The target is the protein component of bacterial ribonuclease P, a small basic protein that works with an RNA partner to mature transfer RNA. Everything said here about structure and binding comes from computational prediction, not from measurement.

Target sequence: MAVKENLPKYERICKENDIQLLFDKGEGFSVYPFRVVFLFRRDESRPVTCRLLVSVSKKRFHHAIKRNRVKRLIRESWRKNKAPLYEICQKDNISVDVALVYTATVIHSYEELFKKTQKVVHDLAKKYGSSHETHSKTAR

The binder is a nanobody of 116 residues, numbered sequentially along the chain.

Starting design: QVQLVESGGGLVQPRGSLRLSCAASGFTLKNLDVSWYRQAPGKEREMVSTITPFDNKTNYSDSVKGRFTISRDNAKNTVYLHMNSLKPEDTAVYYCNADYGLSEPWGQGTQVTVSS

A model of the two together, with the target as the first chain:
């Protein structure tokens, strides 16, 4: 089943409690210029959701126009690269929340962000496979 | 009830040492940048040190490099600033701050006074 390249509202993490849970319970790693925090969740009583938070702090970009430009580039990069992760989530009936925290003080090109996002998605899929290799038969 | 609480400040002699603590309650620091800032009277708040999550990379302002050490203890949900070789110009209120994605909790601060 093909994953659409849009990013609708239900694929965005908006609620403060959800963001707090992600940063409290999630695992993390870095792929410059991203700090990645992620949380896989299994809840059989609810539909699978795969969601993104993009964070660009005022410390790194004082002007909102620049922050919004960076967020837009990152969301576009995610839309184009998310499919392998979303396909795992749909196949294994597991949800994921992912935060991409931008840690650079300059706005990188779309081409660079695309490549780094692709690496993030690959690494997330790899981490899921590693943690699930011993449990892949449970259907949970 | 998300809080950061700084402690460990006080009055100290020049070339003395202090350890500041930044403890979080109501949330977890493990996935966050944590920074120490300081503000002397009549001056703007300035960055002192930052520690990243995961790889614990540290950064220091030039004025404290070599004298201060930041560290993280995720089991205690606490970040420390070890201050050595203190100078009168280190006198300030010290604040910690965590980058929580959409919000930036600040503590109340702890006073450090280095007498001359």
């Amino acid at each position: 089943m093909a994953v659409k390249e849009n990013l609708p509202k239900y694929e965005r993490i908006c609620k403060e409690n959800d963001i707090q849970l992600l940063f409290d319970k999630g695992e993390g790693f870095s792929v410059y210029p991203f700090r990645v925090v992620f949380l896989f969740r299994r809840d059989e009583s609810r539909p699978v959701t795969c969601r993104l938070l993009v964070s660009v702090s005022k410390k790194r970009f004082h002007h909102a126009i620049k922050r919004n430009r960076v967020k837009r580039l990152i969301r576009e990069s995610w839309r184009k690269n998310k499919a392998p992760l979303y396909e795992i989530c749909q196949k294994d009936n597991i949800s994921v929340d992912v935060a991409l925290v931008y840690t650079a003080t300059v706005i990188h090109s779309y081409e660079e962000l695309f490549k780094k996002t692709q690496k993030v998605v690959h690494d997330l899929a790899k981490k899921y496979g590693s943690s699930h290799e011993t449990h892949s038969k449970t259907a949970r | 009830q998300v809080q950061l609480v700084e402690s460990g400040g006080g009055l100290v002699q020049p070339r003395g040492s202090l350890r500041l603590s930044c403890a979080a309650s109501g949330f977890t620091l493990k996935n966050l940048d944590v920074s120490w800032y300081r503000q002397a009277p009549g001056k703007e708040r300035e960055m002192v040190s930052t520690i990243t999550p995961f790889d614990n990379k540290t950064n220091y302002s030039d004025s404290v490099k070599g004298r201060f050490t930041i560290s993280r203890d995720n089991a205690k949900n606490t970040v420390y600033l070890h201050m050595n070789s203190l100078k009168p110009e280190d006198t300030a209120v010290y604040y910690c701050n965590a980058d929580y994605g959409l919000s930036e909790p600040w503590g109340q601060g702890t006073q450090v006074t280095v007498s001359s």

The starting design is modelled across a helix (I19 to K25), neighbouring strands and a basic loop (K58 to R60) of the target. In CDR1, the backbones of G26 and T28 hydrogen-bond to the target's Q20 and D24, the side chains of K30 and N31 reach target backbone around F23 and G26, L32 lies against F23, and D33 forms salt bridges with R35 and R60. In CDR2, P53 and F54 cover R35, with F54 also on G28 and F29. In CDR3, D99 pairs with R60, Y100 rests on Q20 and L102 on I19. This design is the first template; each later design is compared with the template of its moment.

**Design 1: Y100L**Y100L replaces the CDR3 tyrosine with leucine, and predicted affinity falls. The tyrosine packs on the target's Q20; the leucine shifts to F23 instead. Leucine is smaller and has neither a ring nor a hydroxyl, which probably leaves this stretch of the helix less well covered. The template is unchanged.

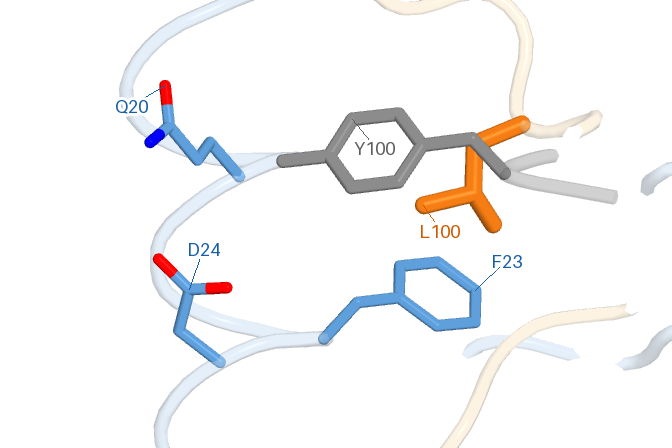
Close-up of Y100L with the old side chain in gray, the new one in orange and the target's Q20, F23 and D24 in blue. These views use one predicted model apiece and draw its polar contacts as dashes; some don't hold up in repeat predictions, and the text doesn't count them.

**Design 2: L32N + D55E**

This design pairs a CDR1 swap, L32N, with a CDR2 swap, D55E. It is predicted to bind better and becomes the template. L32 packs on the target's F23, whereas N32 makes only slight contact there. D55 has no steady partner, but E55, one carbon longer, hydrogen-bonds to S30. Elsewhere, Y100 gains packing and a hydrogen bond at D24, and L102 reaches S55. The added polar contacts plausibly outweigh the lost leucine packing, though the two swaps are not separated.

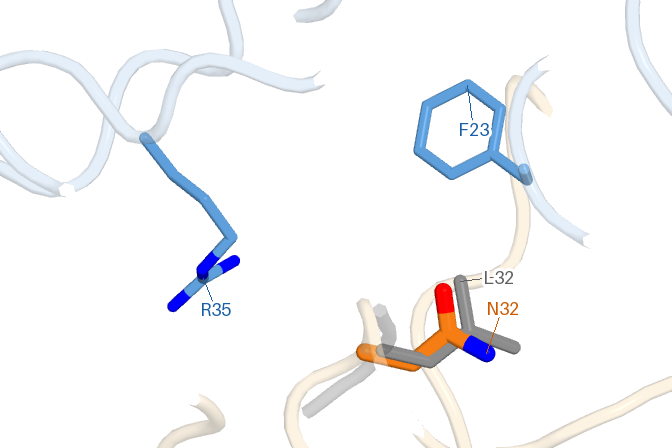
Close-up of L32N with the target's F23 and R35.

**Design 3: N31R + L102V**

N31R in CDR1 is combined with L102V in CDR3, and predicted affinity falls sharply. In the template, N31 hydrogen-bonds to the backbone of the target's F23 and G26 and packs on V37, while L102 sits on I19, L53 and S55. Neither replacement is placed with confidence, so no new contacts can be read. Arginine is much larger than asparagine and carries a charge, which may not suit this site, but the valine could share the blame. The template stays.

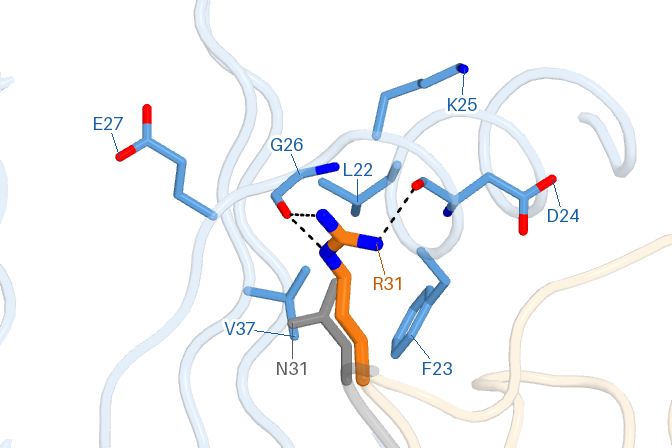
Close-up of N31R with the target's L22, F23, D24, K25, G26, E27 and V37.

**Design 4: K30A**

K30A trims a CDR1 lysine to alanine, and the design is predicted to bind worse. The lysine side chain hydrogen-bonds to the backbone of the target's G26; the alanine has no steady contact. Nearby, T28 trades its backbone bond to D24 for one to F23, N31 loses its bond to F23, and E55 loses S30. Because alanine cannot replace the lysine's polar reach, the loss of that anchor likely contributes. The template is kept.

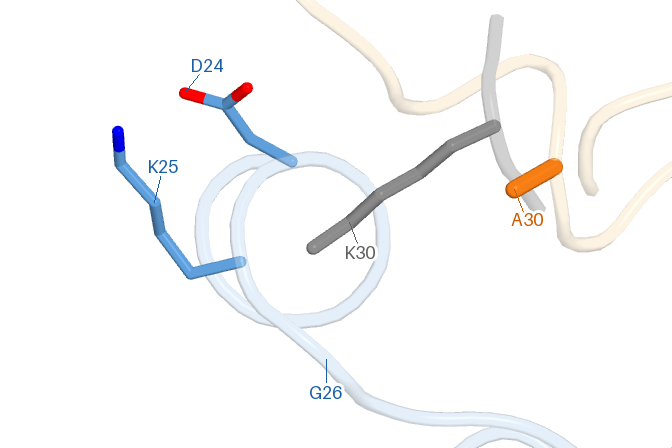
Close-up of K30A with the target's D24, K25 and G26.

**Design 5: S35Y + E104D**

Here S35Y, at the end of CDR1, joins E104D in CDR3. Predicted affinity falls. S35 only grazes the target's K59, and Y35 packs on it. E104 hydrogen-bonds to the backbone of K58 and packs on K59; the shorter D104 instead forms a salt bridge with K59. These local gains coincide with losses farther off, where K30 lets go of G26 and Y100 of D24. The contacts do not show which swap causes this, and the template does not change.

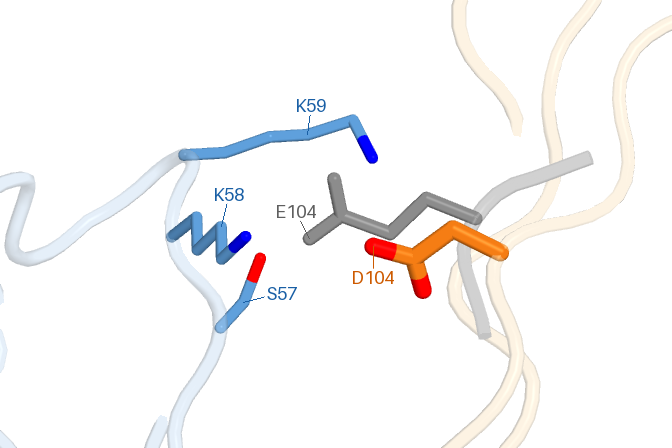
Close-up of E104D with the target's S57, K58 and K59.

**Design 6: F54E**

F54E puts a negative charge in place of a CDR2 aromatic, and it is predicted to bind worse. F54 packs on the target's G28, F29 and R35. E54 keeps F29, forms a salt bridge with R35 and hydrogen-bonds to the backbone of S30. However, D33 loses its own salt bridge with R35, and E55 loses S30. The new glutamate seems partly to take over partners already in use while giving up hydrophobic cover. The template remains as it was.

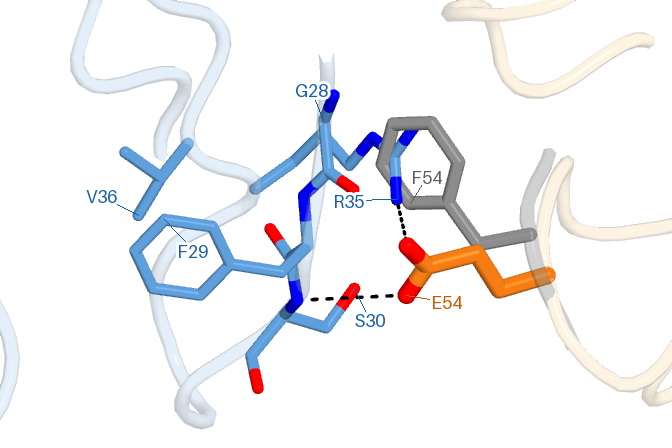
Close-up of F54E with the target's G28, F29, S30, R35 and V36.

**Design 7: F27Y + L102F**

F27Y in CDR1 comes with L102F in CDR3, and the pair lowers predicted affinity. F27 hardly meets the target's D24, while Y27 packs on Q20, F23 and D24. L102 touches I19, L53 and S55, but F102 keeps only I19. Y100 also loses D24, perhaps because the bulkier Y27 now occupies the same area. The two swaps cannot be judged apart, and the earlier template carries on.

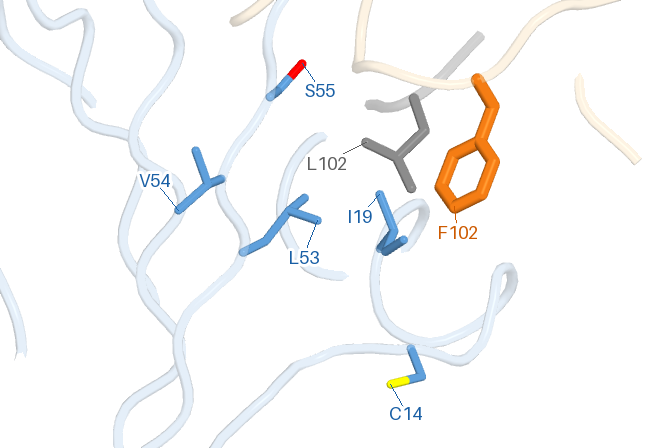
Close-up of L102F with the target's C14, I19, L53, V54 and S55.

**Design 8: E55H + G101M**

E55H in CDR2 and G101M in CDR3 are made together; the result is predicted to bind worse. H55 loses the hydrogen bond that E55 makes to the target's S30. At 101, the glycine's backbone bond to S55 disappears, although M101 packs on F23, L53 and S55. D99 loses its salt bridge with K59, and Y100 loses Q20 and its bond to D24. A large side chain in place of glycine may disturb the loop around it. The template is not replaced.

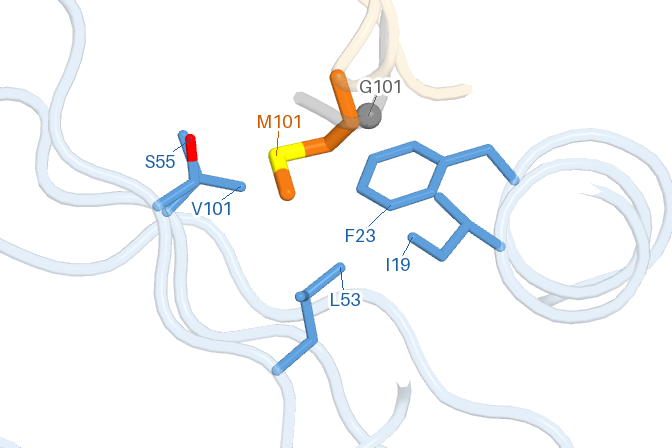
Close-up of G101M with the target's I19, F23, L53, S55 and V101.

**Design 9: K30Q + F54T**

K30Q in CDR1 and F54T in CDR2 are tried as a pair, and predicted affinity drops steeply. Q30 still finds target backbone, at D24 rather than G26. T54 merely brushes S30 and R35, where F54 covers G28, F29 and R35. D33 loses its salt bridge with R35, and E104 its packing on K59. Threonine is small and not aromatic, so lost cover at 54 is a likely factor, but K30Q may add to it. The template holds.

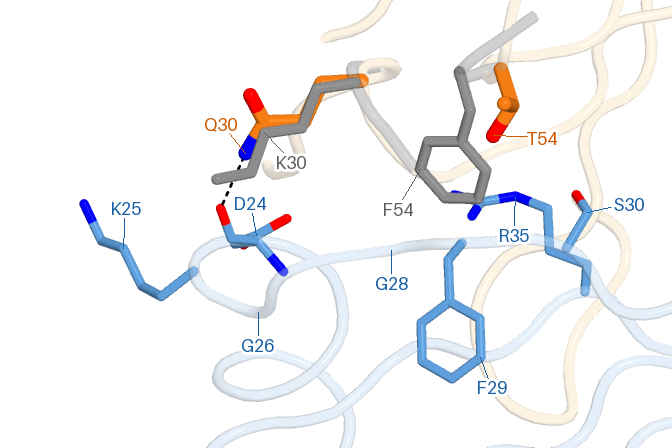
Close-up of K30Q and F54T with the target's D24, K25, G26, G28, F29, S30 and R35.

**Design 10: N31D + G101S**

N31D in CDR1 accompanies G101S in CDR3. The design is predicted to bind far worse. Neither new residue has a confident placement, so the template's contacts are the only guide: N31 on the backbone of the target's F23 and G26 and on V37, and the G101 backbone on S55. Aspartate is close to asparagine in size but negatively charged, so charge at 31 may be unwelcome; the serine is an equally open suspect. The template is retained.

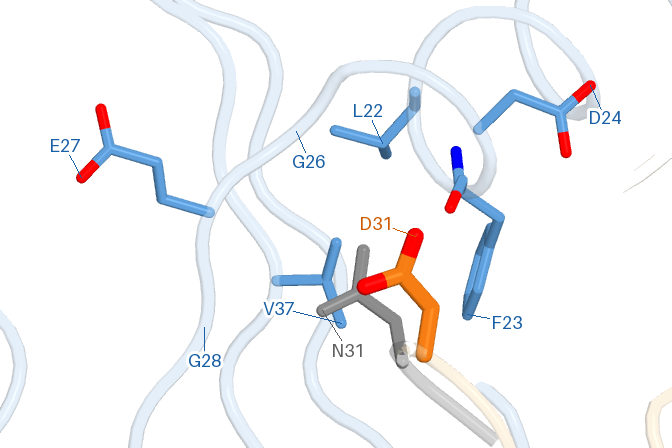
Close-up of N31D, laid onto the earlier design's pose, with the target's L22, F23, D24, G26, E27, G28 and V37.

**Design 11: D33Y + L102V**

D33Y in CDR1 is joined by L102V in CDR3, and predicted affinity falls heavily. D33 forms salt bridges with the target's R35 and R60; Y33 packs on R35 and T103 instead. V102 keeps I19 but loses L53 and S55, and Y100 lets go of D24. Removing a negative charge that faces two arginines probably hurts, and the shorter valine may too. The template stands.

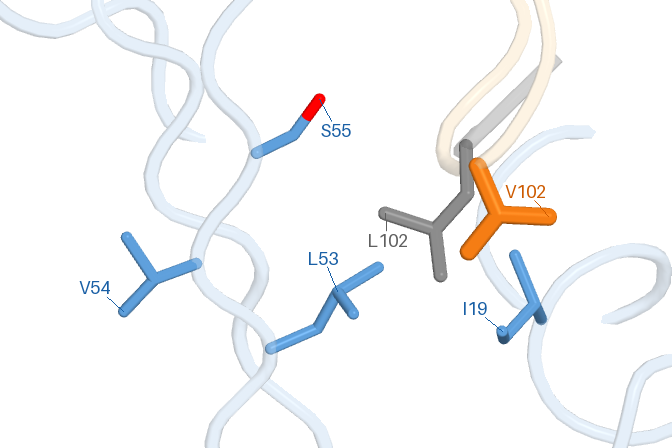
Close-up of L102V with the target's I19, L53, V54 and S55.

**Design 12: Y100L + N32L**

Y100L returns, now with N32L, which restores the starting leucine in CDR1. Predicted affinity falls. L32 again packs on the target's F23. L100 only skims F23, whereas Y100 in this template packs on Q20, F23 and D24 and hydrogen-bonds to D24. L102 also loses S55, and E104 loses K59. Leucine cannot make the tyrosine's polar contact, which fits the fall seen with Y100L alone. The template is not updated.

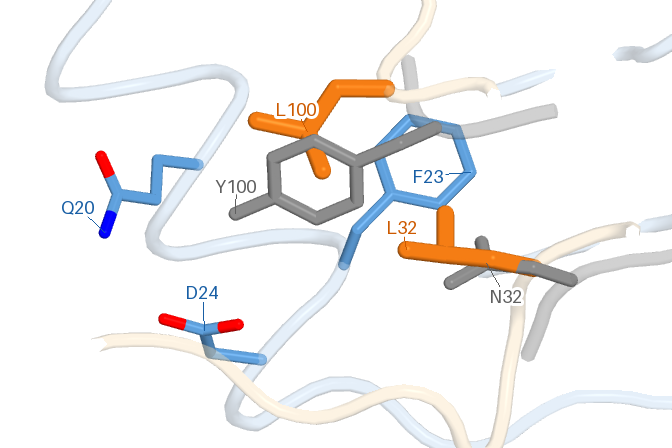
Close-up of Y100L and N32L with the target's Q20, F23 and D24.

**Design 13: D99H**

D99H changes a CDR3 aspartate to histidine, and predicted affinity rises, making this the new template. D99 forms salt bridges with the target's K59 and R60. H99 gives these up, hydrogen-bonds to S55 and packs on S57. In addition, Y37 packs on K59, E104 hydrogen-bonds to S57 and T28 packs on D24. The wider set of contacts may compensate for the lost charge pairs, but the contacts alone do not prove it.

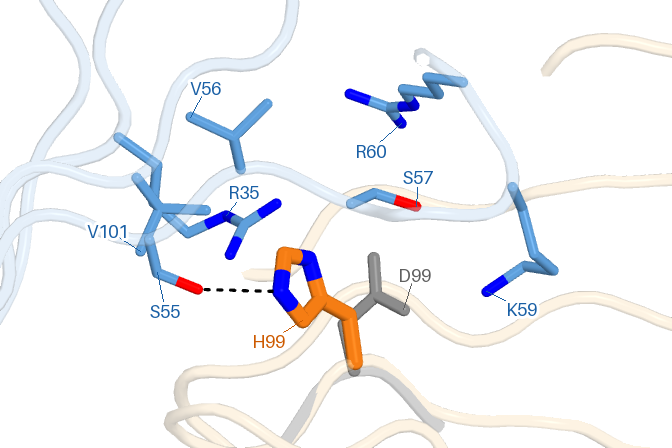
Close-up of D99H with the target's R35, S55, V56, S57, K59, R60 and V101.

**Design 14: T28R + N97Y**

T28R in CDR1 and N97Y in CDR3 together are predicted to bind better, and the design takes over as template. R28 keeps the contacts of T28, a backbone hydrogen bond to the target's D24 and packing on it. Y97 packs on K59 but loses the hydrogen bond N97 makes there. H99 gains a bond to R60, while E104 exchanges its salt bridge with K59 and its bond to S57 for a bond to the backbone of K59. A positive charge near D24 is plausibly favourable, yet the share of each swap is unknown.

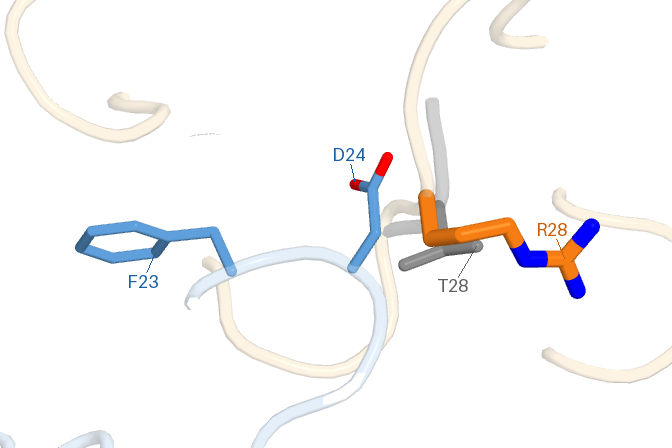
Close-up of T28R with the target's F23 and D24.

**Design 15: F27M + F54W**

F27M in CDR1 and F54W in CDR2 leave predicted affinity about the same, so the template is not replaced. M27, like F27, barely meets the target's D24. W54 keeps G28, F29 and R35 and adds S30 and V37, but E55 loses its hydrogen bond to S30. The larger aromatic's extra packing may be offset by that loss.

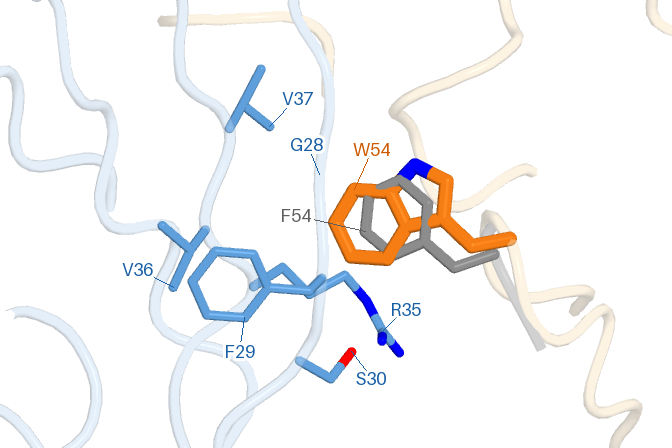
Close-up of F54W with the target's G28, F29, S30, R35, V36 and V37.

**The final design and what the target wants**

The overall best is Design 14, which carries T28R, L32N, D55E, N97Y and D99H and is predicted to bind far better than the starting design.

Final design: QVQLVESGGGLVQPRGSLRLSCAASGFRLKNNDVSWYRQAPGKEREMVSTITPFENKTNYSDSVKGRFTISRDNAKNTVYLHMNSLKPEDTAVYYCYAHYGLSEPWGQGTQVTVSS

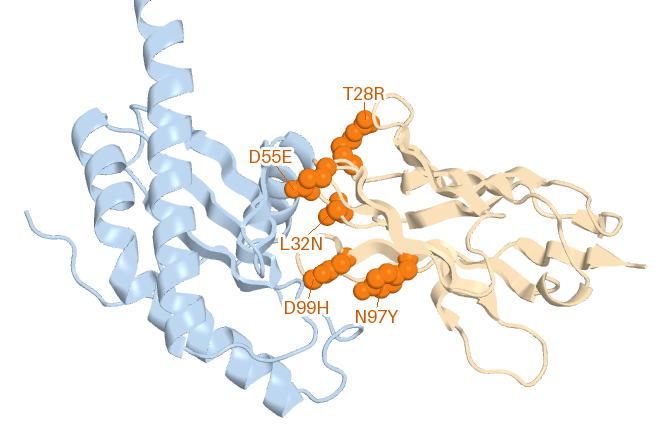
The whole final complex, with the target in pale blue, the binder in pale orange and the side chains that differ from the start as orange spheres.

The predictions favor a binder that grips the target's helix end with CDR1 and Y100, covers R35 and F29 with CDR2, and meets the S55 to R60 loop with CDR3. The clearest lessons come from swaps made alone. Position 100 wants tyrosine, since leucine lowers predicted affinity alone and again in a pair. Position 30 wants a lysine that reaches the backbone of G26. Position 54 wants a broad aromatic: glutamate does worse despite its salt bridge, threonine falls in a pair, and tryptophan, also paired, merely holds level. Position 99 favors histidine over aspartate, so a salt bridge to the basic loop is not always the best use of a residue.

Other lessons are less certain because the swaps came in pairs. Asparagine at 31, aspartate at 33, leucine at 102 and glycine at 101 are best kept, as every design that changes them is predicted to bind worse. N32 with E55, and R28 with Y97, are favored as pairs only. What to avoid is charge in place of N31, small or acidic side chains at 54, and bulk at 101, the last two pairings leaving some doubt about which swap is at fault.